Biochemist: The target is an acyl carrier protein from Streptomycetaceae.

Target sequence: MRHLAGTAAQALVQRVARLLEIPEDQIDHRRPLRDLGLNSLMATQLRAELCSDWGLDVSAGRLLGPDSLHRILATIA

Starting minibinder: SLSLEELIELAAEMIDELAQAIKKIAAEPNNEEPAEEELRRYLEAYYEARSTYRELKEELEREKEEENN

Predicted starting complex, target first:
């Protein structure tokens, strides 16, 4: 069994925490990223970093839409 | 880090993707309350992204004027 997708999910959470300037363990995974404070500029930067570092293409609708962080993480796991 | 021109290009792509998500939701039946709230959330994100895009474009024009002086 492989857990490589988990490191990409960990990277997403770490970068969200950095952008929002809150501790990683205080991020509520049941909320959409916009409700946590992520704006379009942050989402642009996040998307670019995920693509550059992990080869992941996460859509703007996924990042800025109504899906909870938990659901977003499930799509990249 | 990303250049201002790169940020503008990526923001334009995000605006287009949000517009496409809005079209998909608008094509569904409108008698579902979760779909209406979902649409509202996408519209809010769309307008915020357009405002950011406009600000980035204005910043780029200011940079070009400073470089040409």
């Amino acid at each position: 069994m492989r857990h490589l997708a988990g490191t990409a999910a960990q990277a997403l959470v770490q970068r969200v925490a950095r952008l929002l300037e809150i501790p990683e363990d205080q991020i509520d995974h049941r909320r959409p990223l916009r409700d946590l404070g992520l704006n379009s500029l942050m989402a642009t930067q996040l998307r670019a970093e995920l693509c550059s570092d992990w080869g992941l293409d996460v859509s703007a609708g996924r990042l800025l839409g109504p899906d909870s962080l938990h659901r977003i993480l499930a799509t990249i796991a | 880090s990303l250049s201002l021109e790169e940020l503008i290009e990526l923001a334009a792509e995000m605006i287009d993707e949000l517009a496409q998500a809005i079209k998909k939701i608008a094509a569904e039946p409108n008698n579902e309350e979760p779909a209406e709230e979902e649409l509202r959330r996408y519209l809010e994100a769309y307008y915020e992204a357009r405002s950011t895009y406009r600000e980035l474009k204005e910043e780029l024009e200011r940079e070009k004027e400073e470089e040409n002086n």

All structures and binding effects discussed here are computed, not measured.

What does E44W+A45M+T52S do to the binder?

Structural biologist: On helix 2, Glu44 grazes target Arg34, Ala45 rests against target Arg34 and Leu64, and Thr52 hydrogen-bonds to target Ser40. Predicted binding is sharply reduced, with no reliable placement of the mutant. Methionine may crowd alanine's space, but the three effects cannot be separated.

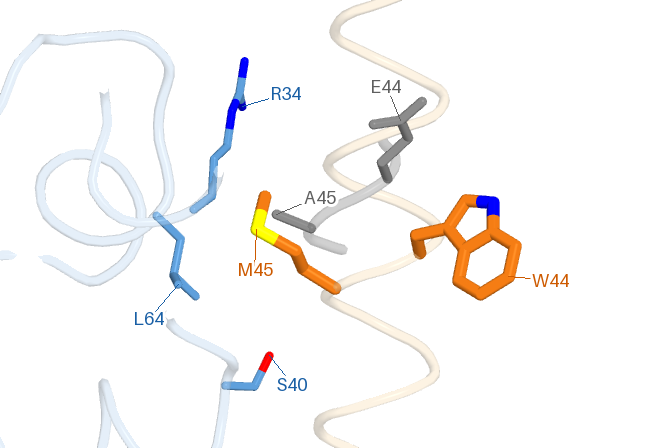
A45M and E44W near target Arg34, Ser40 and Leu64, with old side chains gray, new ones orange and target residues blue. The close-ups each come from a single predicted structure, whose polar contacts are dashed; only those that persist from model to model count as bonds in the text.

Biochemist: And L7I+L10K+E17L, on helix 1?

Structural biologist: Leu7 touches target Leu41 and Leu10 target Thr44, while Glu17 forms a salt bridge with target Arg47 and a hydrogen bond to its Ala60 backbone. Predicted affinity falls steeply, and no dependable complex emerges. Leucine can make neither polar bond, which may contribute.

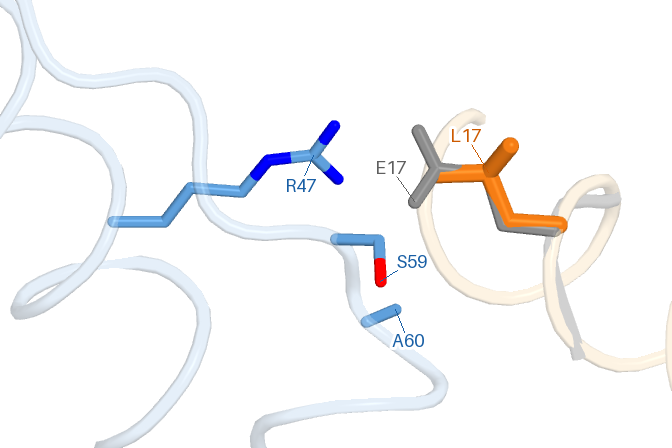
E17L overlaid on the parent's pose, with target Arg47, Ser59 and Ala60.

Biochemist: What about L10I+A49R+T52V?

Structural biologist: Leu10 lies against target Thr44; Ala49 skims target Ser40, to which Thr52 hydrogen-bonds. The modelled interface deteriorates badly, leaving the binder's position uncertain. Valine lacks threonine's hydroxyl and arginine is far larger than alanine, so either could be involved.

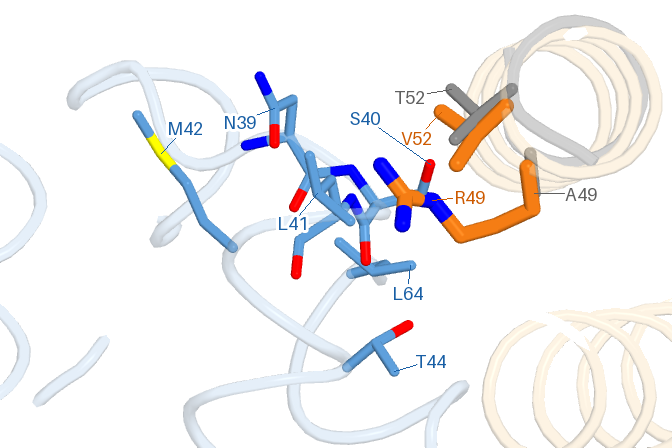
T52V and A49R overlaid on the parent's pose, near target Asn39, Ser40 and Leu41.

Biochemist: How does L7V+A45Q+E48Y fare?

Structural biologist: Leu7 meets target Leu41, and Ala45 target Arg34 and Leu64. Glu48 pairs with target Arg34, touches its Asn39 and hydrogen-bonds to its Ser40 side chain and backbone. Predicted binding is greatly reduced, with no trustworthy arrangement. Losing that well-connected carboxylate is one plausible cause.

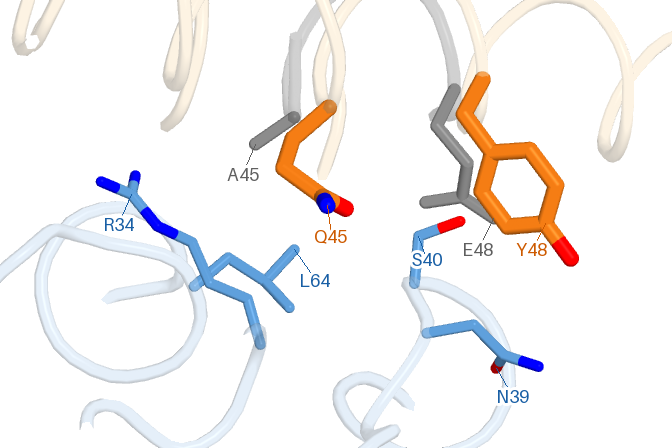
E48Y and A45Q beside target Arg34, Asn39, Ser40 and Leu64.

Biochemist: And L10I+E48M?

Structural biologist: These replace the leucine against target Thr44 and the glutamate linking target Arg34 and Ser40. Predicted affinity drops a long way, again without a credible complex. Methionine offers reach but no charge, though Ile10 could share the blame.

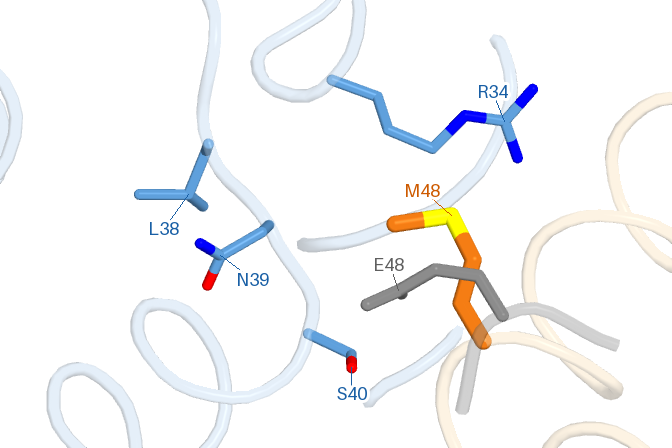
E48M with target Arg34, Leu38, Asn39 and Ser40.

Biochemist: What happens with A35S+A49L?

Structural biologist: Ala35 has no lasting target contact, and Ala49 only brushes target Ser40. The modelled interface improves greatly, making this the parent. Leu49 settles against Ser40, probably filling space that alanine leaves empty; Ser35 still makes no steady contact, though it cannot be ruled out.

Elsewhere, binder Leu10 gains target Arg47 and Ala48, and Glu17 gains target Ser59. Binder Met14 leaves target Leu64, and Glu48 loses its bond to the target's Ser40 backbone.

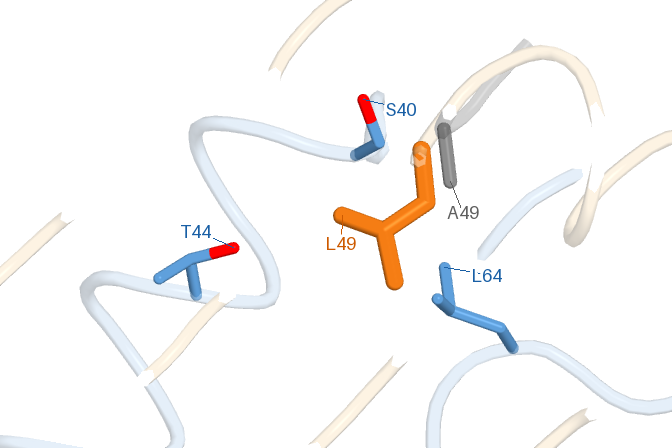
A49L among target Ser40, Thr44 and Leu64.

Biochemist: What does A21G+R41F do?

Structural biologist: Ala21 makes no regular target contact; Arg41 forms a salt bridge with target Asp35 and touches its Pro66. Predicted binding is essentially unchanged, so the parent stays. Phe41 lies against target Pro32, Arg34, Gly65 and Pro66, its backbone hydrogen-bonding to Arg34, and binder Glu44 now pairs with that arginine. These gains may offset the lost Asp35 bridge and lost packing on target Ser59 and Leu64.

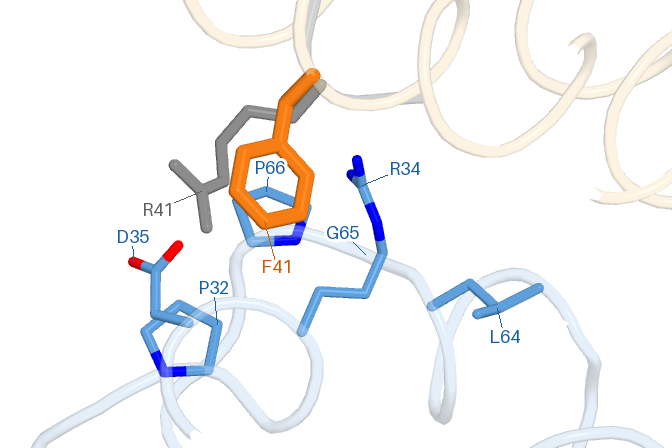
R41F with target Pro32, Arg34, Asp35, Gly65 and Pro66.

Biochemist: And L2I+P34E+E38A?

Structural biologist: Leu2, in the binder's opening loop, touches target Ala48. On helix 2, Pro34 has no stable target contact and Glu38 leans on target Pro66. Predicted affinity rises, and all three mutations carry forward. Ile2 keeps Ala48, Glu34 gains no partner, and Ala38 only grazes Pro66. Binder Leu7 gains target Thr44 and Gln45, so helix 1 may sit better, but the contacts single out no mutation.

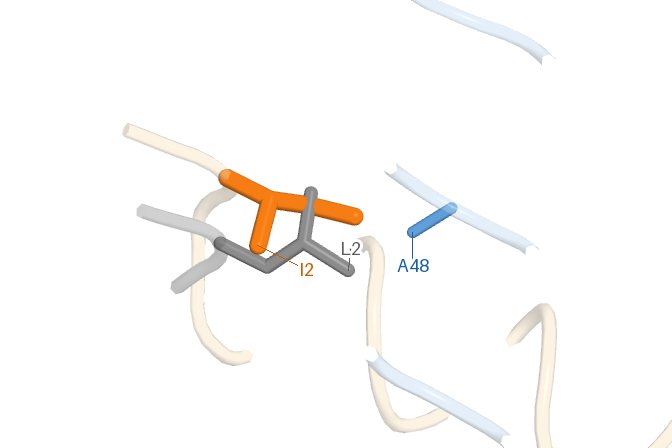
L2I beside target Ala48.

Biochemist: What comes of L10T+E44W+T52D?

Structural biologist: In this parent, Leu10 touches target Thr44, Arg47 and Ala48, Glu44 skims target Arg34, and Thr52 rests on target Leu41. Predicted binding is improved, giving a new parent. Thr10 keeps the same neighbours, Trp44 lies against Arg34, and Asp52 hydrogen-bonds to target Ser40 and the Leu41 backbone while still touching Leu41.

A carboxylate suits the free backbone NH groups at the start of a target helix, which may explain the gain, although binder Glu48 and Leu49 lose hydrogen bonds to Ser40. E44W also appears in the first mutant, so it is evidently tolerable in at least this context.

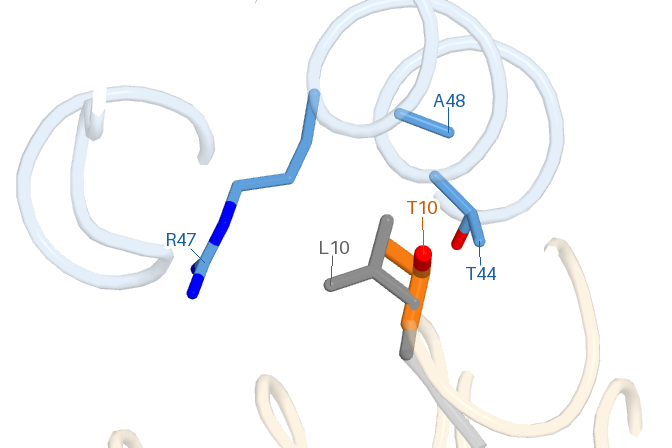
L10T with target Thr44, Arg47 and Ala48.

Biochemist: What about E37D+W44D?

Structural biologist: Glu37 just reaches target Pro66, and Trp44 rests on target Arg34. Predicted affinity holds about level, and the parent is kept. Asp37 still brushes Pro66, while Asp44 has no steady partner. The tryptophan therefore seems to contribute little.

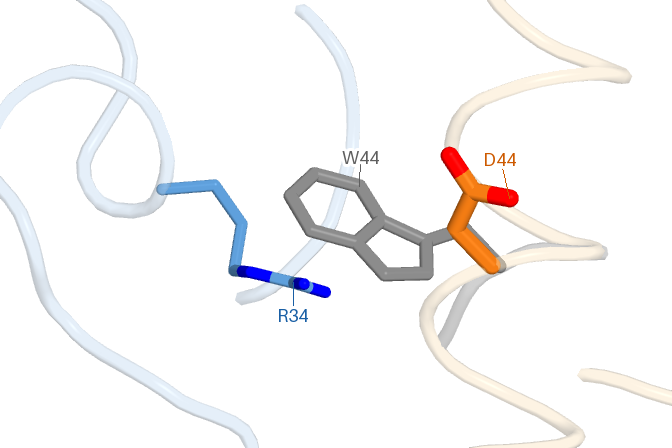
W44D near target Arg34.

Biochemist: And E48Y+D52L?

Structural biologist: Glu48 holds the salt bridge to target Arg34, and Asp52 the hydrogen bonds to target Ser40 and Leu41. The modelled interface deteriorates severely, with no convincing way to dock. Removing both carboxylates probably deprives this polar patch of its partners.

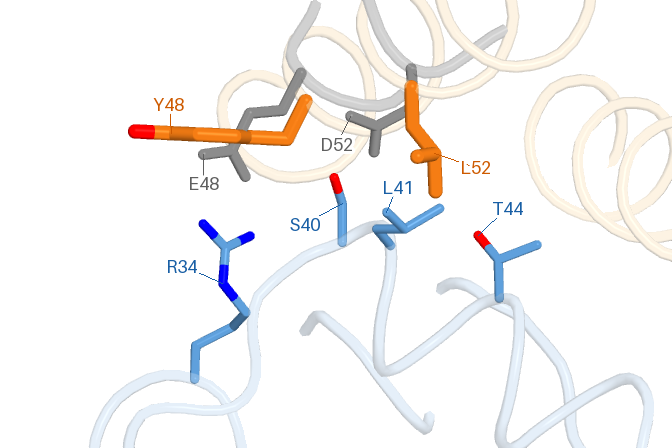
E48Y and D52L overlaid on the parent's pose, with target Arg34, Ser40, Leu41 and Thr44.

Biochemist: How does Y42A+E48M+L49H turn out?

Structural biologist: Tyr42 covers the target's Gly61, Gly65 and Pro66, Glu48 pairs with its Arg34, and Leu49 touches its Ser40. Predicted binding is heavily reduced, and no placement is reliable. Losing a ring, a charge and an aliphatic contact together leaves the cause unresolved.

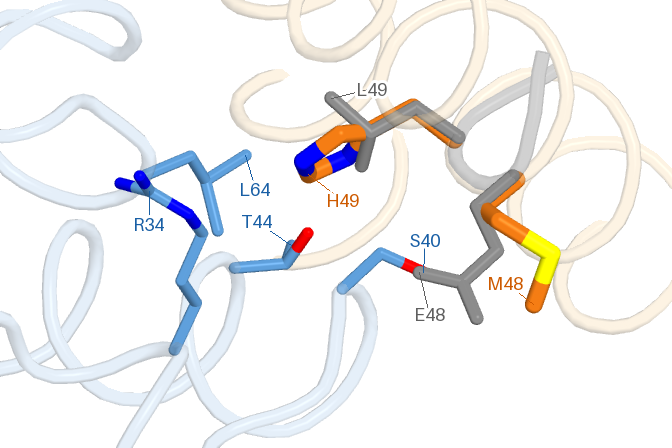
L49H and E48M near target Arg34, Ser40, Thr44 and Leu64.

Biochemist: What does I2E+L56E do?

Structural biologist: Ile2 touches target Ala48 and Glu49; Leu56, on helix 2, touches target Leu41. Predicted affinity falls, and the parent stands. Glu2 keeps both neighbours but brings negative charge close to Glu49. Glu56 scarcely reaches Leu41, and binder Asp52 stops packing there too. Repulsion and lost hydrophobic cover are both likely costs.

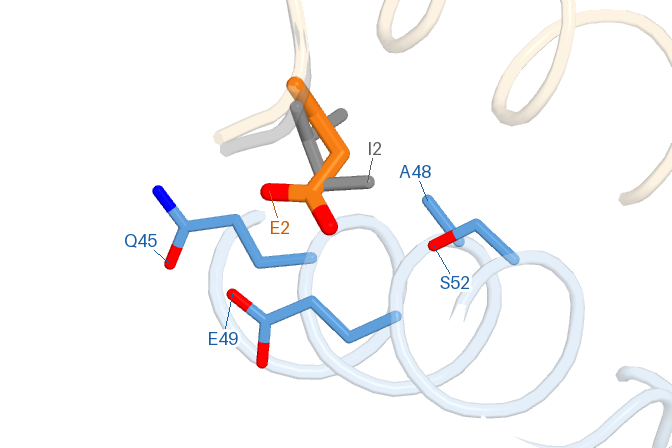
I2E with target Gln45, Ala48, Glu49 and Ser52.

Biochemist: And E17D+L18R?

Structural biologist: Glu17 engages the target's Arg47, Ser59 and Ala60 backbone, while Leu18 lies against that same alanine. There is a large fall in predicted affinity, and the complex is poorly defined. Aspartate keeps the charge but may be too short, and arginine may suit the small nonpolar patch badly.

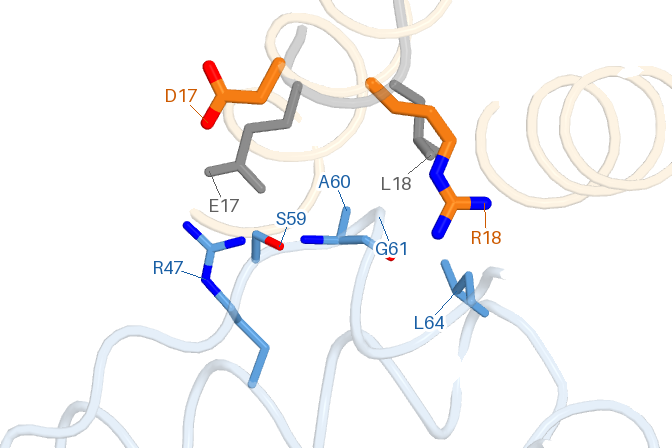
E17D and L18R overlaid on the parent's pose, with target Arg47, Ser59 and Ala60.

Biochemist: What about I2F+L49F+D52A?

Structural biologist: Ile2 meets target Ala48 and Glu49, Leu49 meets target Ser40, and Asp52 hydrogen-bonds to target Ser40 and Leu41. Predicted binding is strongly reduced. Phe2 adds target Ser52 and Phe49 adds target Ala43 and Leu64, but Ala52 hardly reaches Ser40, and binder Leu7 loses target Gln45. The extra aromatic contact apparently cannot replace the hydrogen bonds, or the rings themselves fit poorly.

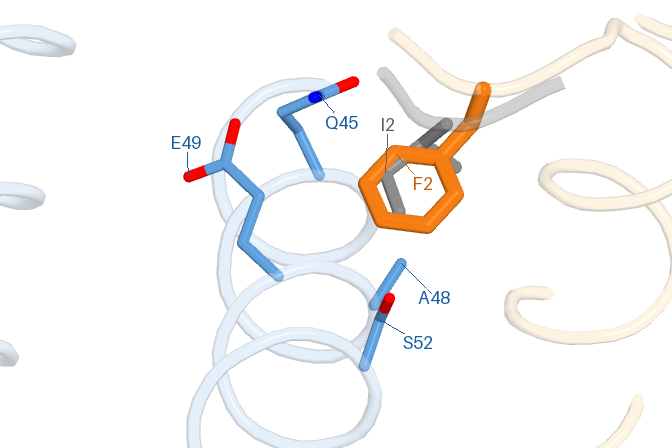
I2F beside target Gln45, Ala48, Glu49 and Ser52.

Biochemist: What happens with M14Q+Y42T?

Structural biologist: Met14 nestles among target Ala43, Thr44, Arg47 and Ala60, and Tyr42 spans target Gly61, Gly65 and Pro66. The modelled interface deteriorates markedly. Gln14 hydrogen-bonds to Thr44 and keeps Arg47 and Ala60, but loses Ala43. Thr42 has no steady contact, and binder Arg41 leaves Gly65. One new hydrogen bond seems poor compensation for so much packing.

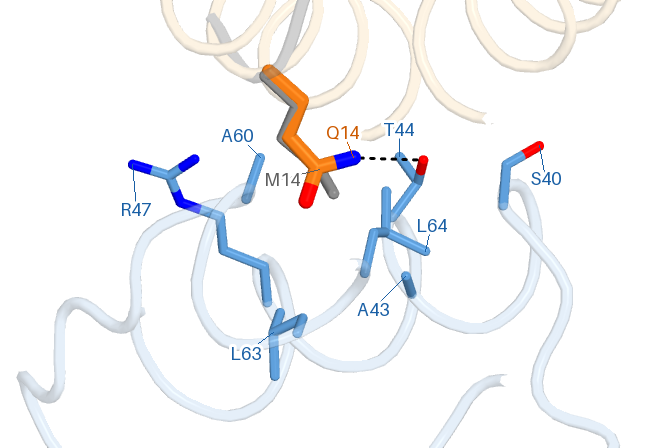
M14Q among target Ala43, Thr44, Arg47 and Ala60.

Biochemist: And E13L+A38P?

Structural biologist: Glu13 forms a salt bridge with target Arg47, and Ala38 now rests on target Pro66. Predicted binding is about the same, so neither mutation is kept. Leu13 lies along Arg47, Pro38 keeps Pro66, and binder Trp44 loses target Arg34. This bridge looks dispensable, perhaps because binder Glu17 also pairs with Arg47.

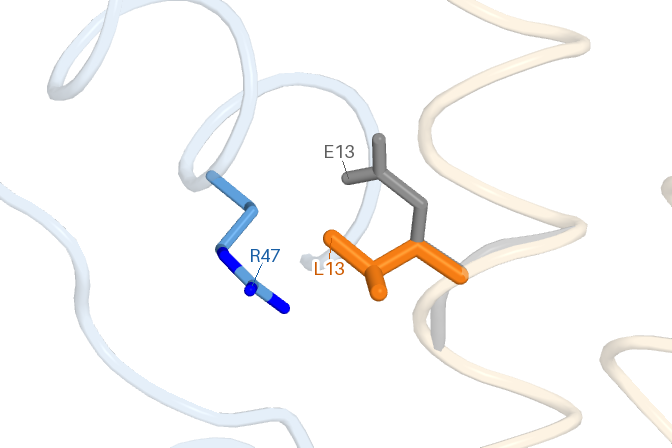
E13L next to target Arg47.

Biochemist: What does A11Y+M14I+E48H do?

Structural biologist: Ala11 grazes target Thr44, Met14 sits among target Ala43, Thr44, Arg47 and Ala60, and Glu48 pairs with target Arg34. Predicted affinity falls sharply, with no dependable complex. Tyrosine may crowd the helix contact, isoleucine may lack methionine's flexible reach, and histidine cannot supply a negative charge.

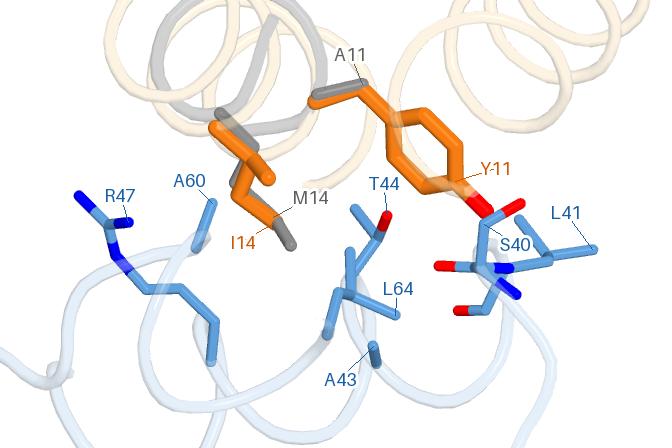
M14I and A11Y overlaid on the parent's pose, near target Ala43, Thr44, Arg47 and Ala60.

Biochemist: Which design comes out best overall?

Structural biologist: The one carrying L2I+L10T+P34E+A35S+E38A+E44W+A49L+T52D. Its predicted binding is greatly improved over the start, and its interface is modelled with confidence.

Final minibinder: SISLEELIETAAEMIDELAQAIKKIAAEPNNEEESEEALRRYLWAYYELRSDYRELKEELEREKEEENN

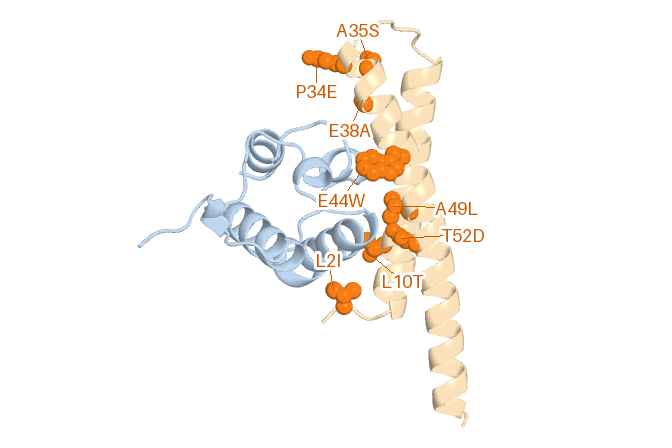
The final complex, with the target pale blue, the binder pale orange and side chains that differ from the start as orange spheres.

Biochemist: So what does this target want from a binder?

Structural biologist: The predictions favor well-placed carboxylates around close packing, though mutations come in groups, so individual roles are inferred. Binder Glu48 faces target Arg34, and every mutant replacing it fares far worse. Glu17 reaches the target's Arg47 and Ala60 backbone, and Asp52 its Ser40 and Leu41 backbone.

For packing, they favor binder Met14 among target Ala43, Thr44 and Ala60, Leu18 on Ala60, Tyr42 over the target's Gly65 and Pro66 loop, and Leu49 on its Ser40. A small Ala45 suits target Leu64, Leu7 and Thr10 suit target Thr44, and aliphatic Ile2 and Leu56 cover the edges. Binder positions 13, 37, 38, 41 and 44 appear more permissive.

They argue against neutralizing the three main carboxylates, shortening Glu17, shrinking Tyr42, putting polar side chains at binder positions 14, 18 or 56, and placing negative charge beside target Glu49.